# Changing a minibinder against a Pseudomonas DUF3077 protein

The target is a DUF3077 domain-containing protein from an unclassified Pseudomonas.

Target sequence: MSEKPLTPGPWAVHRRMKDCVTFTGKHGEENLFLENVDGYFACQSPTDARLISAAPELLRAARKVLAGLNARIDEASASGSLVPVFDGIAELHDAITKATQ

Starting binder: SPEEEERIRRRIMAIAREQWRRLMRGAGEEESEEALRRIIEEARAFLKTQLPARLERGELSEELYERILRELEEFLERRSEEVLREWRRRHQ

The predicted pose of the binder on its target:
Amino acid sequence: MSEKPLTPGPWAVHRRMKDCVTFTGKHGEENLFLENVDGYFACQSPTDARLISAAPELLRAARKVLAGLNARIDEASASGSLVPVFDGIAELHDAITKATQ
Amino acid sequence: SPEEEERIRRRIMAIAREQWRRLMRGAGEEESEEALRRIIEEARAFLKTQLPARLERGELSEELYERILRELEEFLERRSEEVLREWRRRHQ
């Protein structure tokens, strides 16, 4: 069977079950992880599992990139130079905030 | 096979019972019956969303799905009534 695509985001932590990740599916709020009938947890898709396995490295890299971009903004501001505009920096910041709050 | 279907049914109901306990943790401490009912409705809806997904993935036959759904709805109704009765007793 062909590999299922990534479960569409946004993903969220459930309000009452704080170790449960959900998404909005066809049937409403659904669990990203399902315990299968054989008693082990699986993601909705192997594609989800690949992203999850990379998440710590992605977060680490994102923080490093954001710190560097902010440093360039601060340097320009401090020297009176034209402050650079970096497309996507707000989204990067928001994603890091979601992952760390 | 009938044995496999019974194993699947028992496993799905065990999962649902455990998730119910976790979803309802602390709900009896709510200050109003309206707030408690909202928590109950959200928990019931969340637990029921998993069954259609299992059917769509081929884990269940239509017949087994219907049986489990009936059992799940009976469980949820019974447990919801218990929670409301206990809450009302404490607040009267």

All structures and binding outcomes here are computed predictions, not measurements.

## Phe46→Trp and Glu56→Asp

Q: In the binder's second helix, Phe46 rests against the target's His14, Met17, Cys20, Thr22, Glu29, Glu30 and Asn31, while Glu56 salt-bridges target Lys26 and hydrogen-bonds to His27. Does a variant with Phe46→Trp and Glu56→Asp match, exceed or fall short of the starting design?

A: It far exceeds it in predicted binding and becomes the best design so far. Both new residues keep their predecessors' partners, and binder Gln50 gains a hydrogen bond to the target's Glu29 backbone. The larger indole may fill the site better, though this variant cannot separate the two changes.

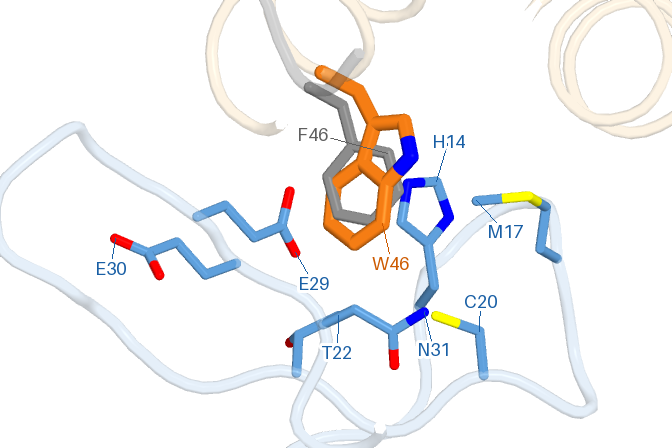
Phe46→Trp among target His14, Met17, Cys20, Thr22, Glu29, Glu30 and Asn31, with the old side chain gray, the new one orange and target residues blue. Dashes in these pictures mark polar contacts in a single prediction; the text counts only contacts that most of the models share.

## Ala53→Val

Q: Ala53, in the second helix, only grazes the target's His27 and Glu30. Does Ala53→Val improve recognition?

A: No, predicted recognition is about the same, so alanine stays. Valine settles against Glu30, but a small nonpolar contact with a charged residue probably adds little.

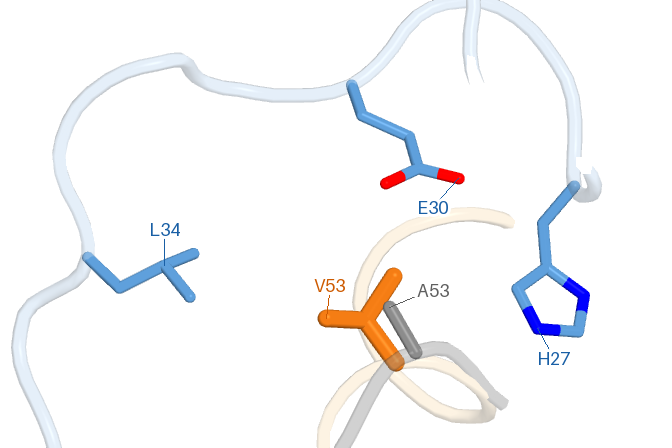
Ala53→Val with target His27, Glu30 and Leu34.

## Pro52→Ala

Q: Pro52, also in the second helix, leans on the target's His27. True or false: Pro52→Ala costs the binder some binding.

A: False; it gains predicted binding, and this variant becomes the best design so far. Alanine touches the same histidine, so contacts do not explain the gain. It may come from restoring the helical backbone hydrogen bond that proline cannot donate.

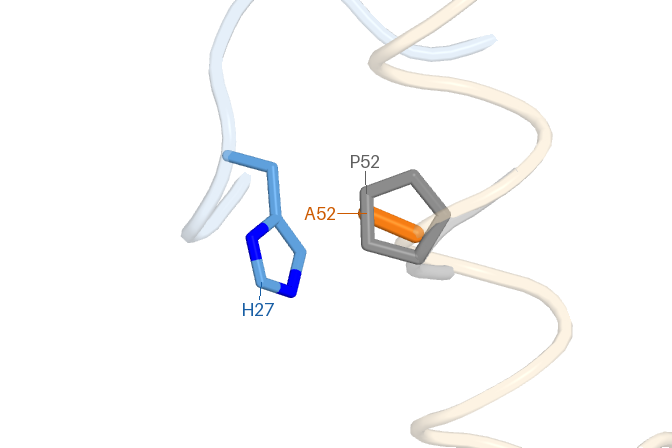
Pro52→Ala with target His27.

## Leu23→Ile

Q: Leu23, late in the first helix, touches the target's Met17 and makes a backbone hydrogen bond to Arg16. After Leu23→Ile, how well does the binder bind?

A: About as well as before, by prediction, so leucine stays. Isoleucine keeps both interactions and also lies against Arg16. A backbone bond needs no particular side chain, which may explain the tolerance.

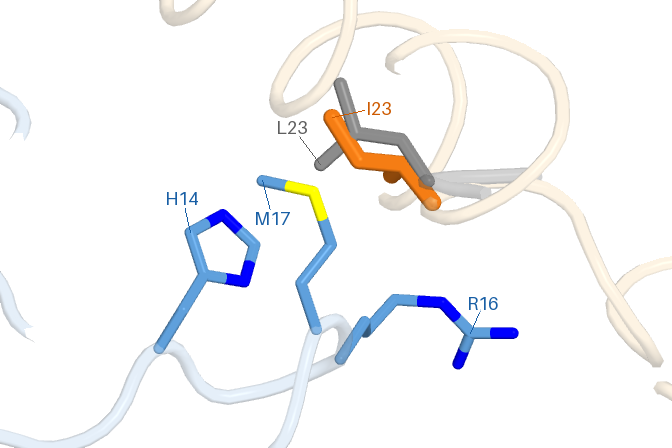
Leu23→Ile with target His14, Arg16 and Met17.

## Arg54→Lys and Arg57→Glu

Q: In the second helix, Arg54 hydrogen-bonds to the target's Glu35 backbone, and Arg57 lies against target Leu34. What happens to binding with Arg54→Lys and Arg57→Glu?

A: Predicted binding decreases, and neither change is kept. Lys54 finds no lasting partner, Glu57 merely brushes target Lys4, and binder Arg7 loses its salt bridge to target Asp38. Arginine's reach may matter at either position, and a new negative charge may suit this acidic region poorly.

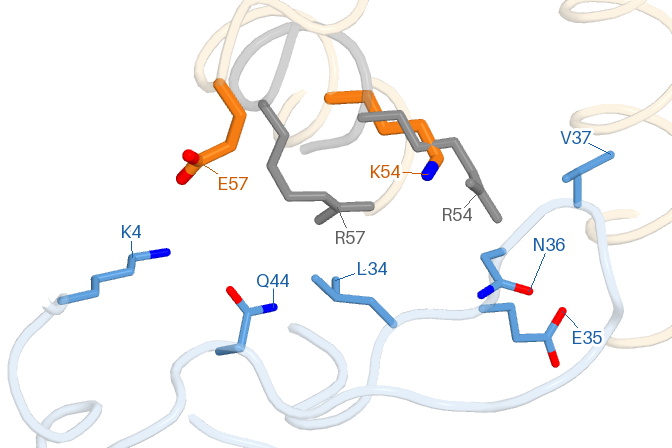
Arg54→Lys and Arg57→Glu with target Lys4, Leu34, Glu35, Asn36, Val37 and Gln44.

## Arg25→Ala and Gly26→Trp

Q: In the loop after the first helix, Arg25 makes a backbone hydrogen bond to the target's Arg16, which Gly26 just skims. Do Arg25→Ala and Gly26→Trp retain, raise or lower binding?

A: They lower it in the prediction and are dropped. Neither new residue holds a contact, and binder Leu23 also loses its backbone bond to Arg16. The loop may have changed shape, perhaps for lack of glycine's flexibility, but either change could be responsible.

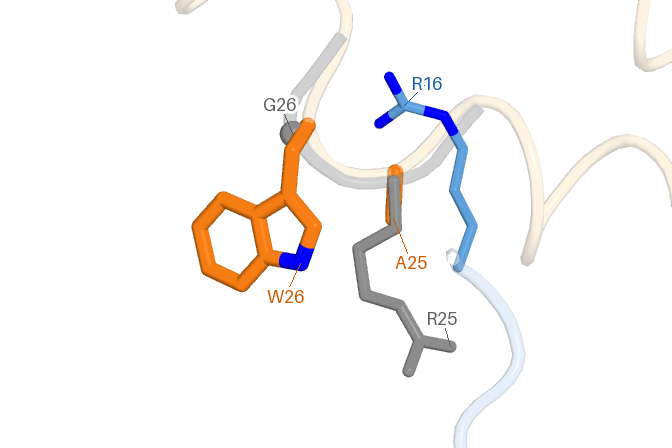
Arg25→Ala and Gly26→Trp with target Arg16.

## Ile15→His

Q: Ile15, in the first helix, sits against the target's Glu35. Does Ile15→His confer better recognition?

A: No, modelled recognition is essentially unaffected, and isoleucine stays. Histidine adds a hydrogen bond to Glu35, and binder Arg11 gains contact with target Asp38 and Gly39, but binder Ile12 leaves target Val37. The gains and the loss may cancel.

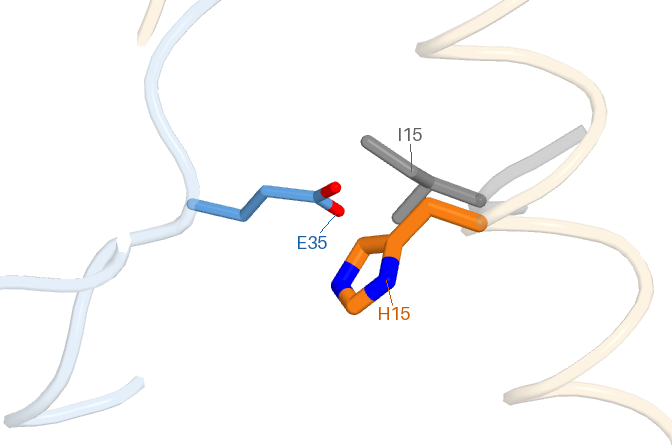
Ile15→His with target Glu35.

## Arg54→Pro

Q: Arg54 ties the second helix to the target's Glu35 backbone. True or false: Arg54→Pro gives up some binding.

A: True, a great deal of predicted binding is lost, so arginine stays. Proline makes no stable contact, and binder Thr49 leaves target Gly28, although binder Gln19 now meets target Met17. Besides removing the hydrogen bond, proline probably distorts the helix.

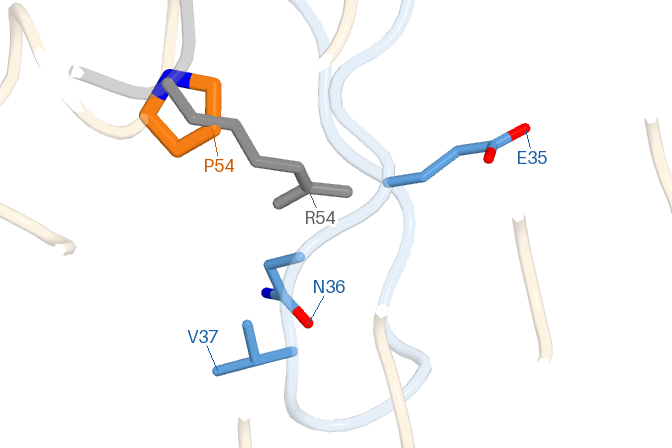
Arg54→Pro with target Glu35, Asn36 and Val37.

## Leu23→Phe

Q: Leu23 meets the target's Met17 and bonds through backbone to Arg16. How well does the binder bind after Leu23→Phe?

A: It is expected to bind about as well as before, and the change is not kept. The ring spreads across His14, Arg16 and Met17 with the backbone bond intact. Covering more of this patch apparently earns little.

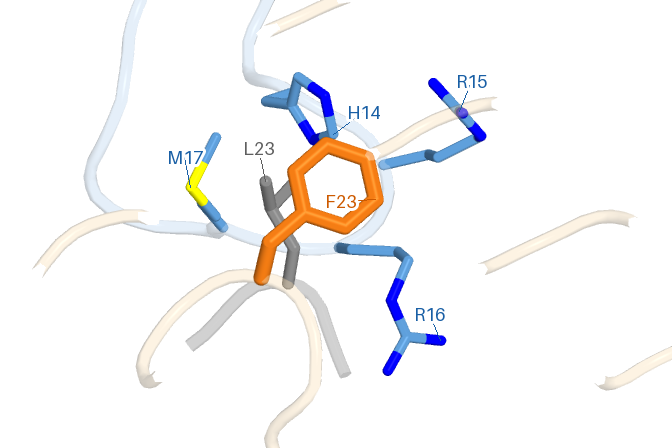
Leu23→Phe with target His14, Arg15, Arg16 and Met17.

## Ala52→Ile

Q: Ala52 rests on the target's His27. Suppose Ala52→Ile is introduced: what happens to binding?

A: Predicted binding stays about level, and alanine remains. Isoleucine still touches His27, while binder Asp56 loses its packing there and its salt bridge to target Lys26. Any benefit of the extra bulk may be offset by disturbing that neighbor.

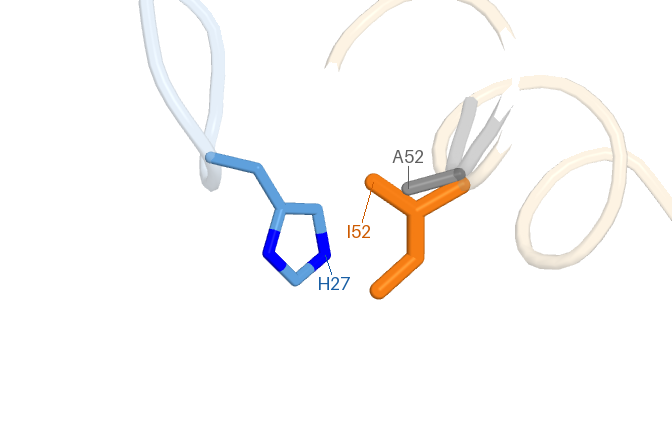
Ala52→Ile with target His27.

## Leu23→Trp

Q: Leu23 lies beside the target's Arg16 and Met17. Does the Leu23→Trp variant equal, surpass or trail the best design so far?

A: It trails far behind in predicted binding and is set aside. Tryptophan reaches the same target residues as phenylalanine and keeps the backbone bond, but binder Arg22 loses Met17 and binder Arg25 loses its bond to Arg16. The indole seems too large to fit without displacing its neighbors.

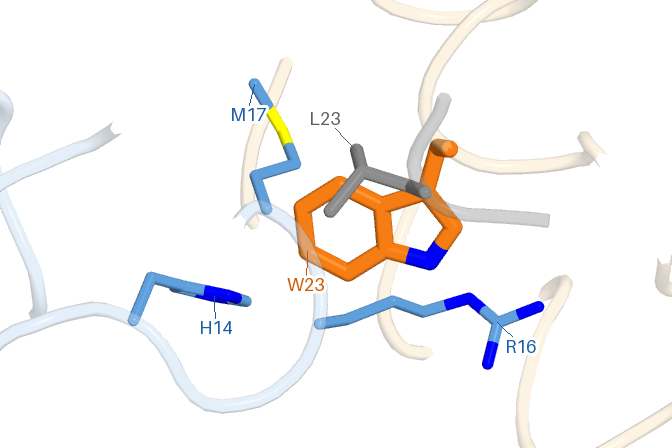
Leu23→Trp with target His14, Arg16 and Met17.

## Arg7→Tyr and Ile15→Leu

Q: In the first helix, Arg7 salt-bridges the target's Asp38 and hydrogen-bonds to the Val37 backbone, while Ile15 touches target Glu35. Do Arg7→Tyr and Ile15→Leu improve recognition?

A: No, computed recognition hardly moves, and neither is adopted. Tyr7 hydrogen-bonds to Asp38, Leu15 stays on Glu35, and binder Ile8 loses Val37. A neutral hydrogen bond may be enough at position 7, unless the two changes offset each other.

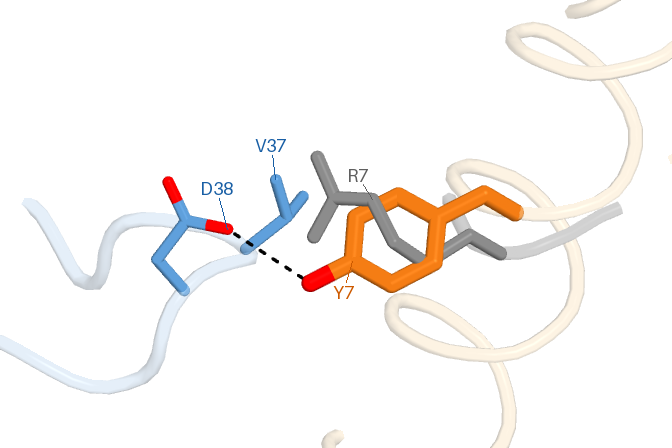
Arg7→Tyr with target Val37 and Asp38.

## Asp56→Lys

Q: Asp56 salt-bridges the target's Lys26 and both hydrogen-bonds to and rests on His27. True or false: Asp56→Lys weakens binding.

A: True, predicted binding is weaker, so aspartate stays. The lysine hardly reaches either partner. Its positive charge is probably repelled by Lys26, which would explain why this costs more than losing the bridge did with Ala52→Ile.

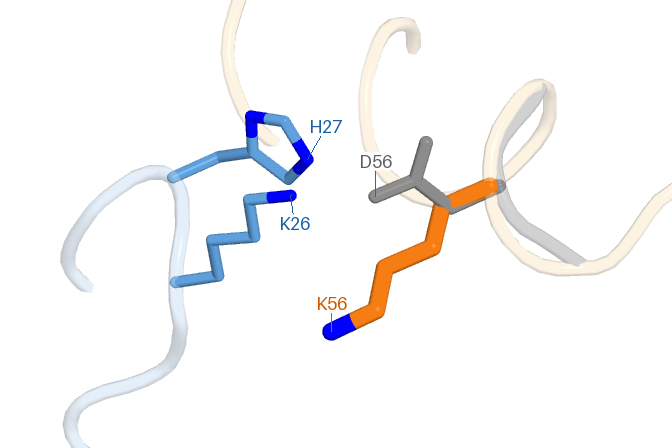
Asp56→Lys with target Lys26 and His27.

## Arg22→Ile

Q: Arg22, in the first helix, lies along the target's Met17 and salt-bridges Asp19. After Arg22→Ile, how well does the binder bind?

A: Less well than before, by prediction, so arginine stays. Isoleucine keeps the Met17 contact but has no charge to offer Asp19. Arginine likely suits this spot because its nonpolar stem serves one partner and its charged tip the other.

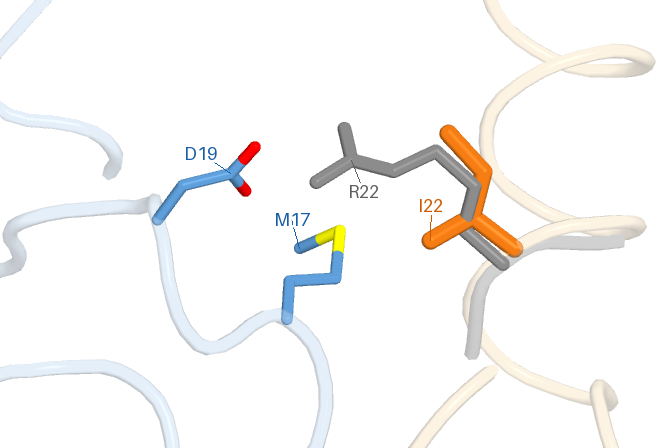
Arg22→Ile with target Met17 and Asp19.

## Trp46→Tyr and Arg57→Val

Q: Trp46 nestles among the target's His14, Met17, Cys20, Thr22 and Glu29 to Asn31, and Arg57 touches target Leu34. What becomes of binding with Trp46→Tyr and Arg57→Val?

A: Modelled binding decreases, and both are discarded. Tyr46 hydrogen-bonds to Asn31 but packs only against His14 and Met17. Val57 has no lasting contact, and binder Asp56 loses its bridge to target Lys26. Reduced packing at either changed position could account for the drop.

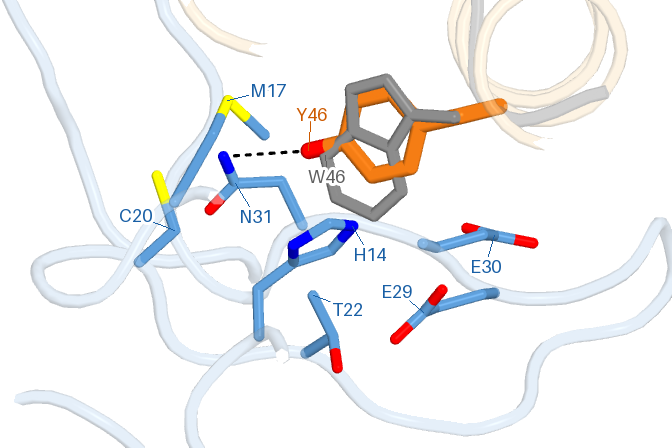
Trp46→Tyr with target His14, Met17, Cys20, Thr22, Glu29, Glu30 and Asn31.

## Asp56→Glu

Q: Asp56 engages the target's Lys26 and His27. Does Asp56→Glu, which restores the starting residue, retain, raise or lower binding?

A: It retains predicted binding, and aspartate stays. Glutamate keeps the Lys26 salt bridge but lets go of His27, so charge seems to matter more than length. This also suggests that Trp46 supplied most of the first variant's gain.

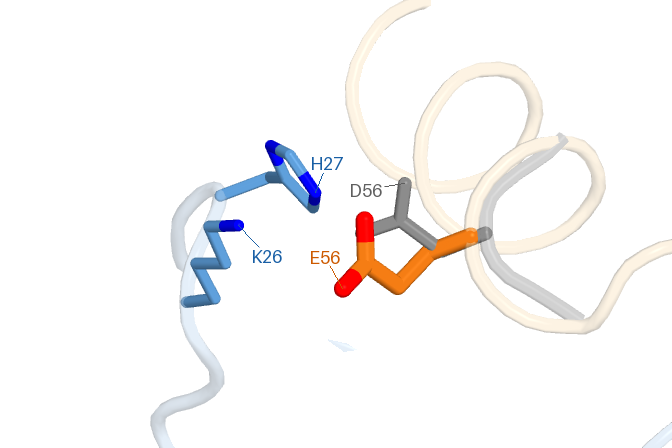
Asp56→Glu with target Lys26 and His27.

## Leu23→Gln

Q: Leu23 offers the target's Met17 a nonpolar surface and Arg16 a backbone bond. Does Leu23→Gln bring improved recognition?

A: No, predicted recognition is much the same, and leucine remains. Glutamine keeps both interactions and adds His14, while binder Gln19 also touches Met17. This position appears to care more about size than polarity.

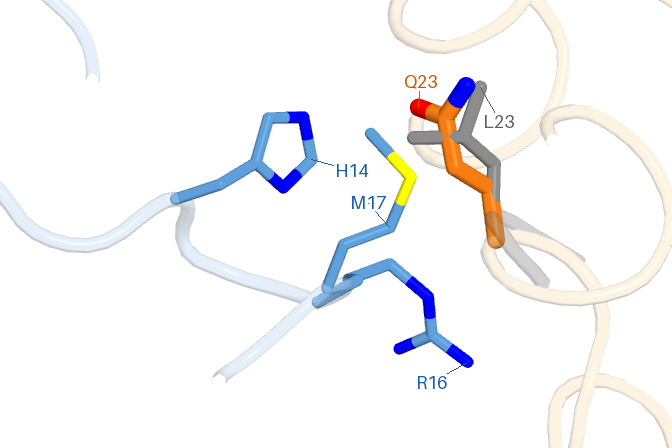
Leu23→Gln with target His14, Arg16 and Met17.

## Arg22→Met and Arg57→Gln

Q: Arg22 contacts the target's Met17 and Asp19, and Arg57 contacts its Leu34. True or false: Arg22→Met with Arg57→Gln costs some binding.

A: True, predicted binding falls sharply, and neither is kept. Met22 touches Met17 but lacks the Asp19 salt bridge, while Gln57 trades Leu34 for a hydrogen bond to target Gln44. The missing bridge probably contributes, as with Arg22→Ile, and the change at 57 may deepen the loss.

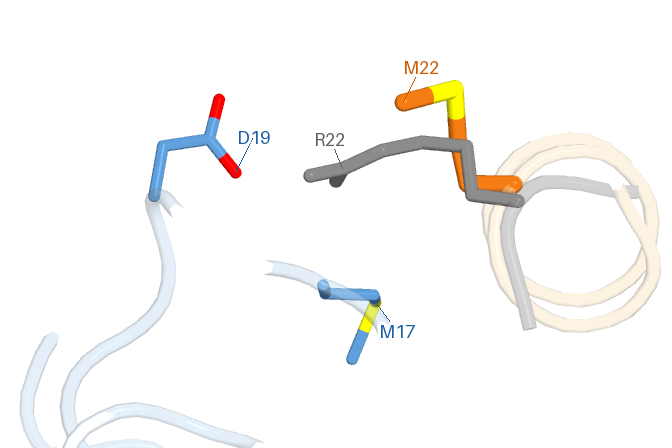
Arg22→Met with target Met17 and Asp19.

## Ala52→Leu

Q: Ala52 touches only the target's His27. With Ala52→Leu, how well does the binder bind?

A: About as well as before, according to the model, so alanine stays. Leucine makes the same contact. Since alanine, isoleucine and leucine fare alike, the earlier gain here likely came from removing proline.

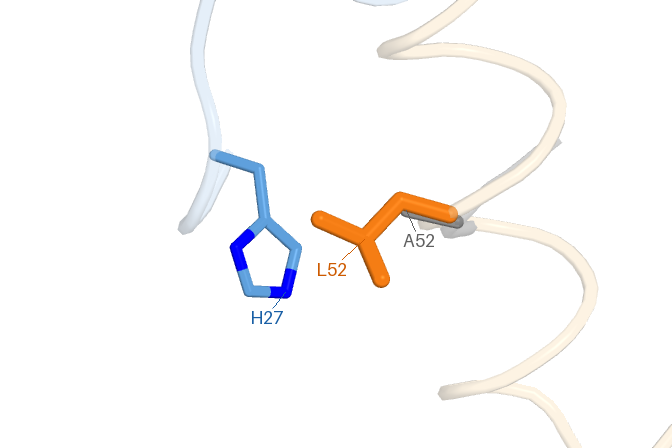
Ala52→Leu with target His27.

## What this target wants from a binder

The best design overall carries Phe46→Trp, Pro52→Ala and Glu56→Asp. It is predicted to bind far better than the start, with a confidently modelled interface.

Final binder: SPEEEERIRRRIMAIAREQWRRLMRGAGEEESEEALRRIIEEARAWLKTQLAARLDRGELSEELYERILRELEEFLERRSEEVLREWRRRHQ

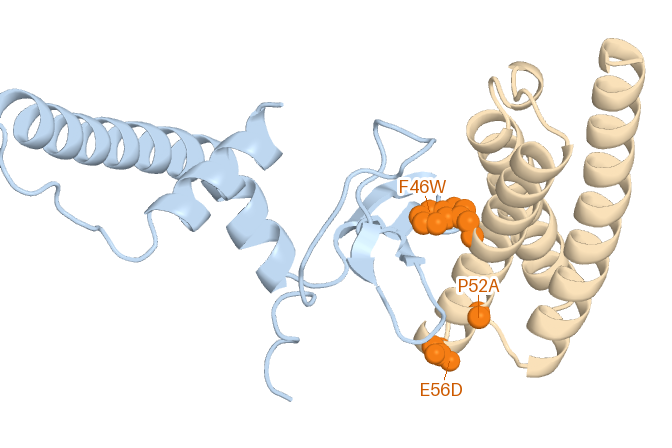
The final complex, with the target pale blue, the binder pale orange and the side chains that differ from the start as orange spheres.

The predictions favor a large aromatic at binder position 46, tryptophan among those tried, spanning the target's His14, Met17, Cys20, Thr22 and Glu29 to Asn31. They also favor complementary charges: arginine at 22 for target Asp19, and either acid at 56 for target Lys26. Arg54 on the target's Glu35 backbone, Arg57 on its Leu34 and the Arg25–Gly26 loop by its Arg16 look worth keeping, although position 57 and the loop residues were only changed in pairs.

Other binder positions are more forgiving in the models. Position 52 takes alanine, isoleucine or leucine, 23 accepts polar or nonpolar side chains up to phenylalanine's size, and 7, 15 and 53 tolerate the replacements tried without gain.

The predictions disfavor proline at 52 or 54, tryptophan at 23, a positive charge at 56 and a nonpolar residue at 22. Extra contacts alone do not reliably improve predicted binding, particularly when they come at a neighbor's expense.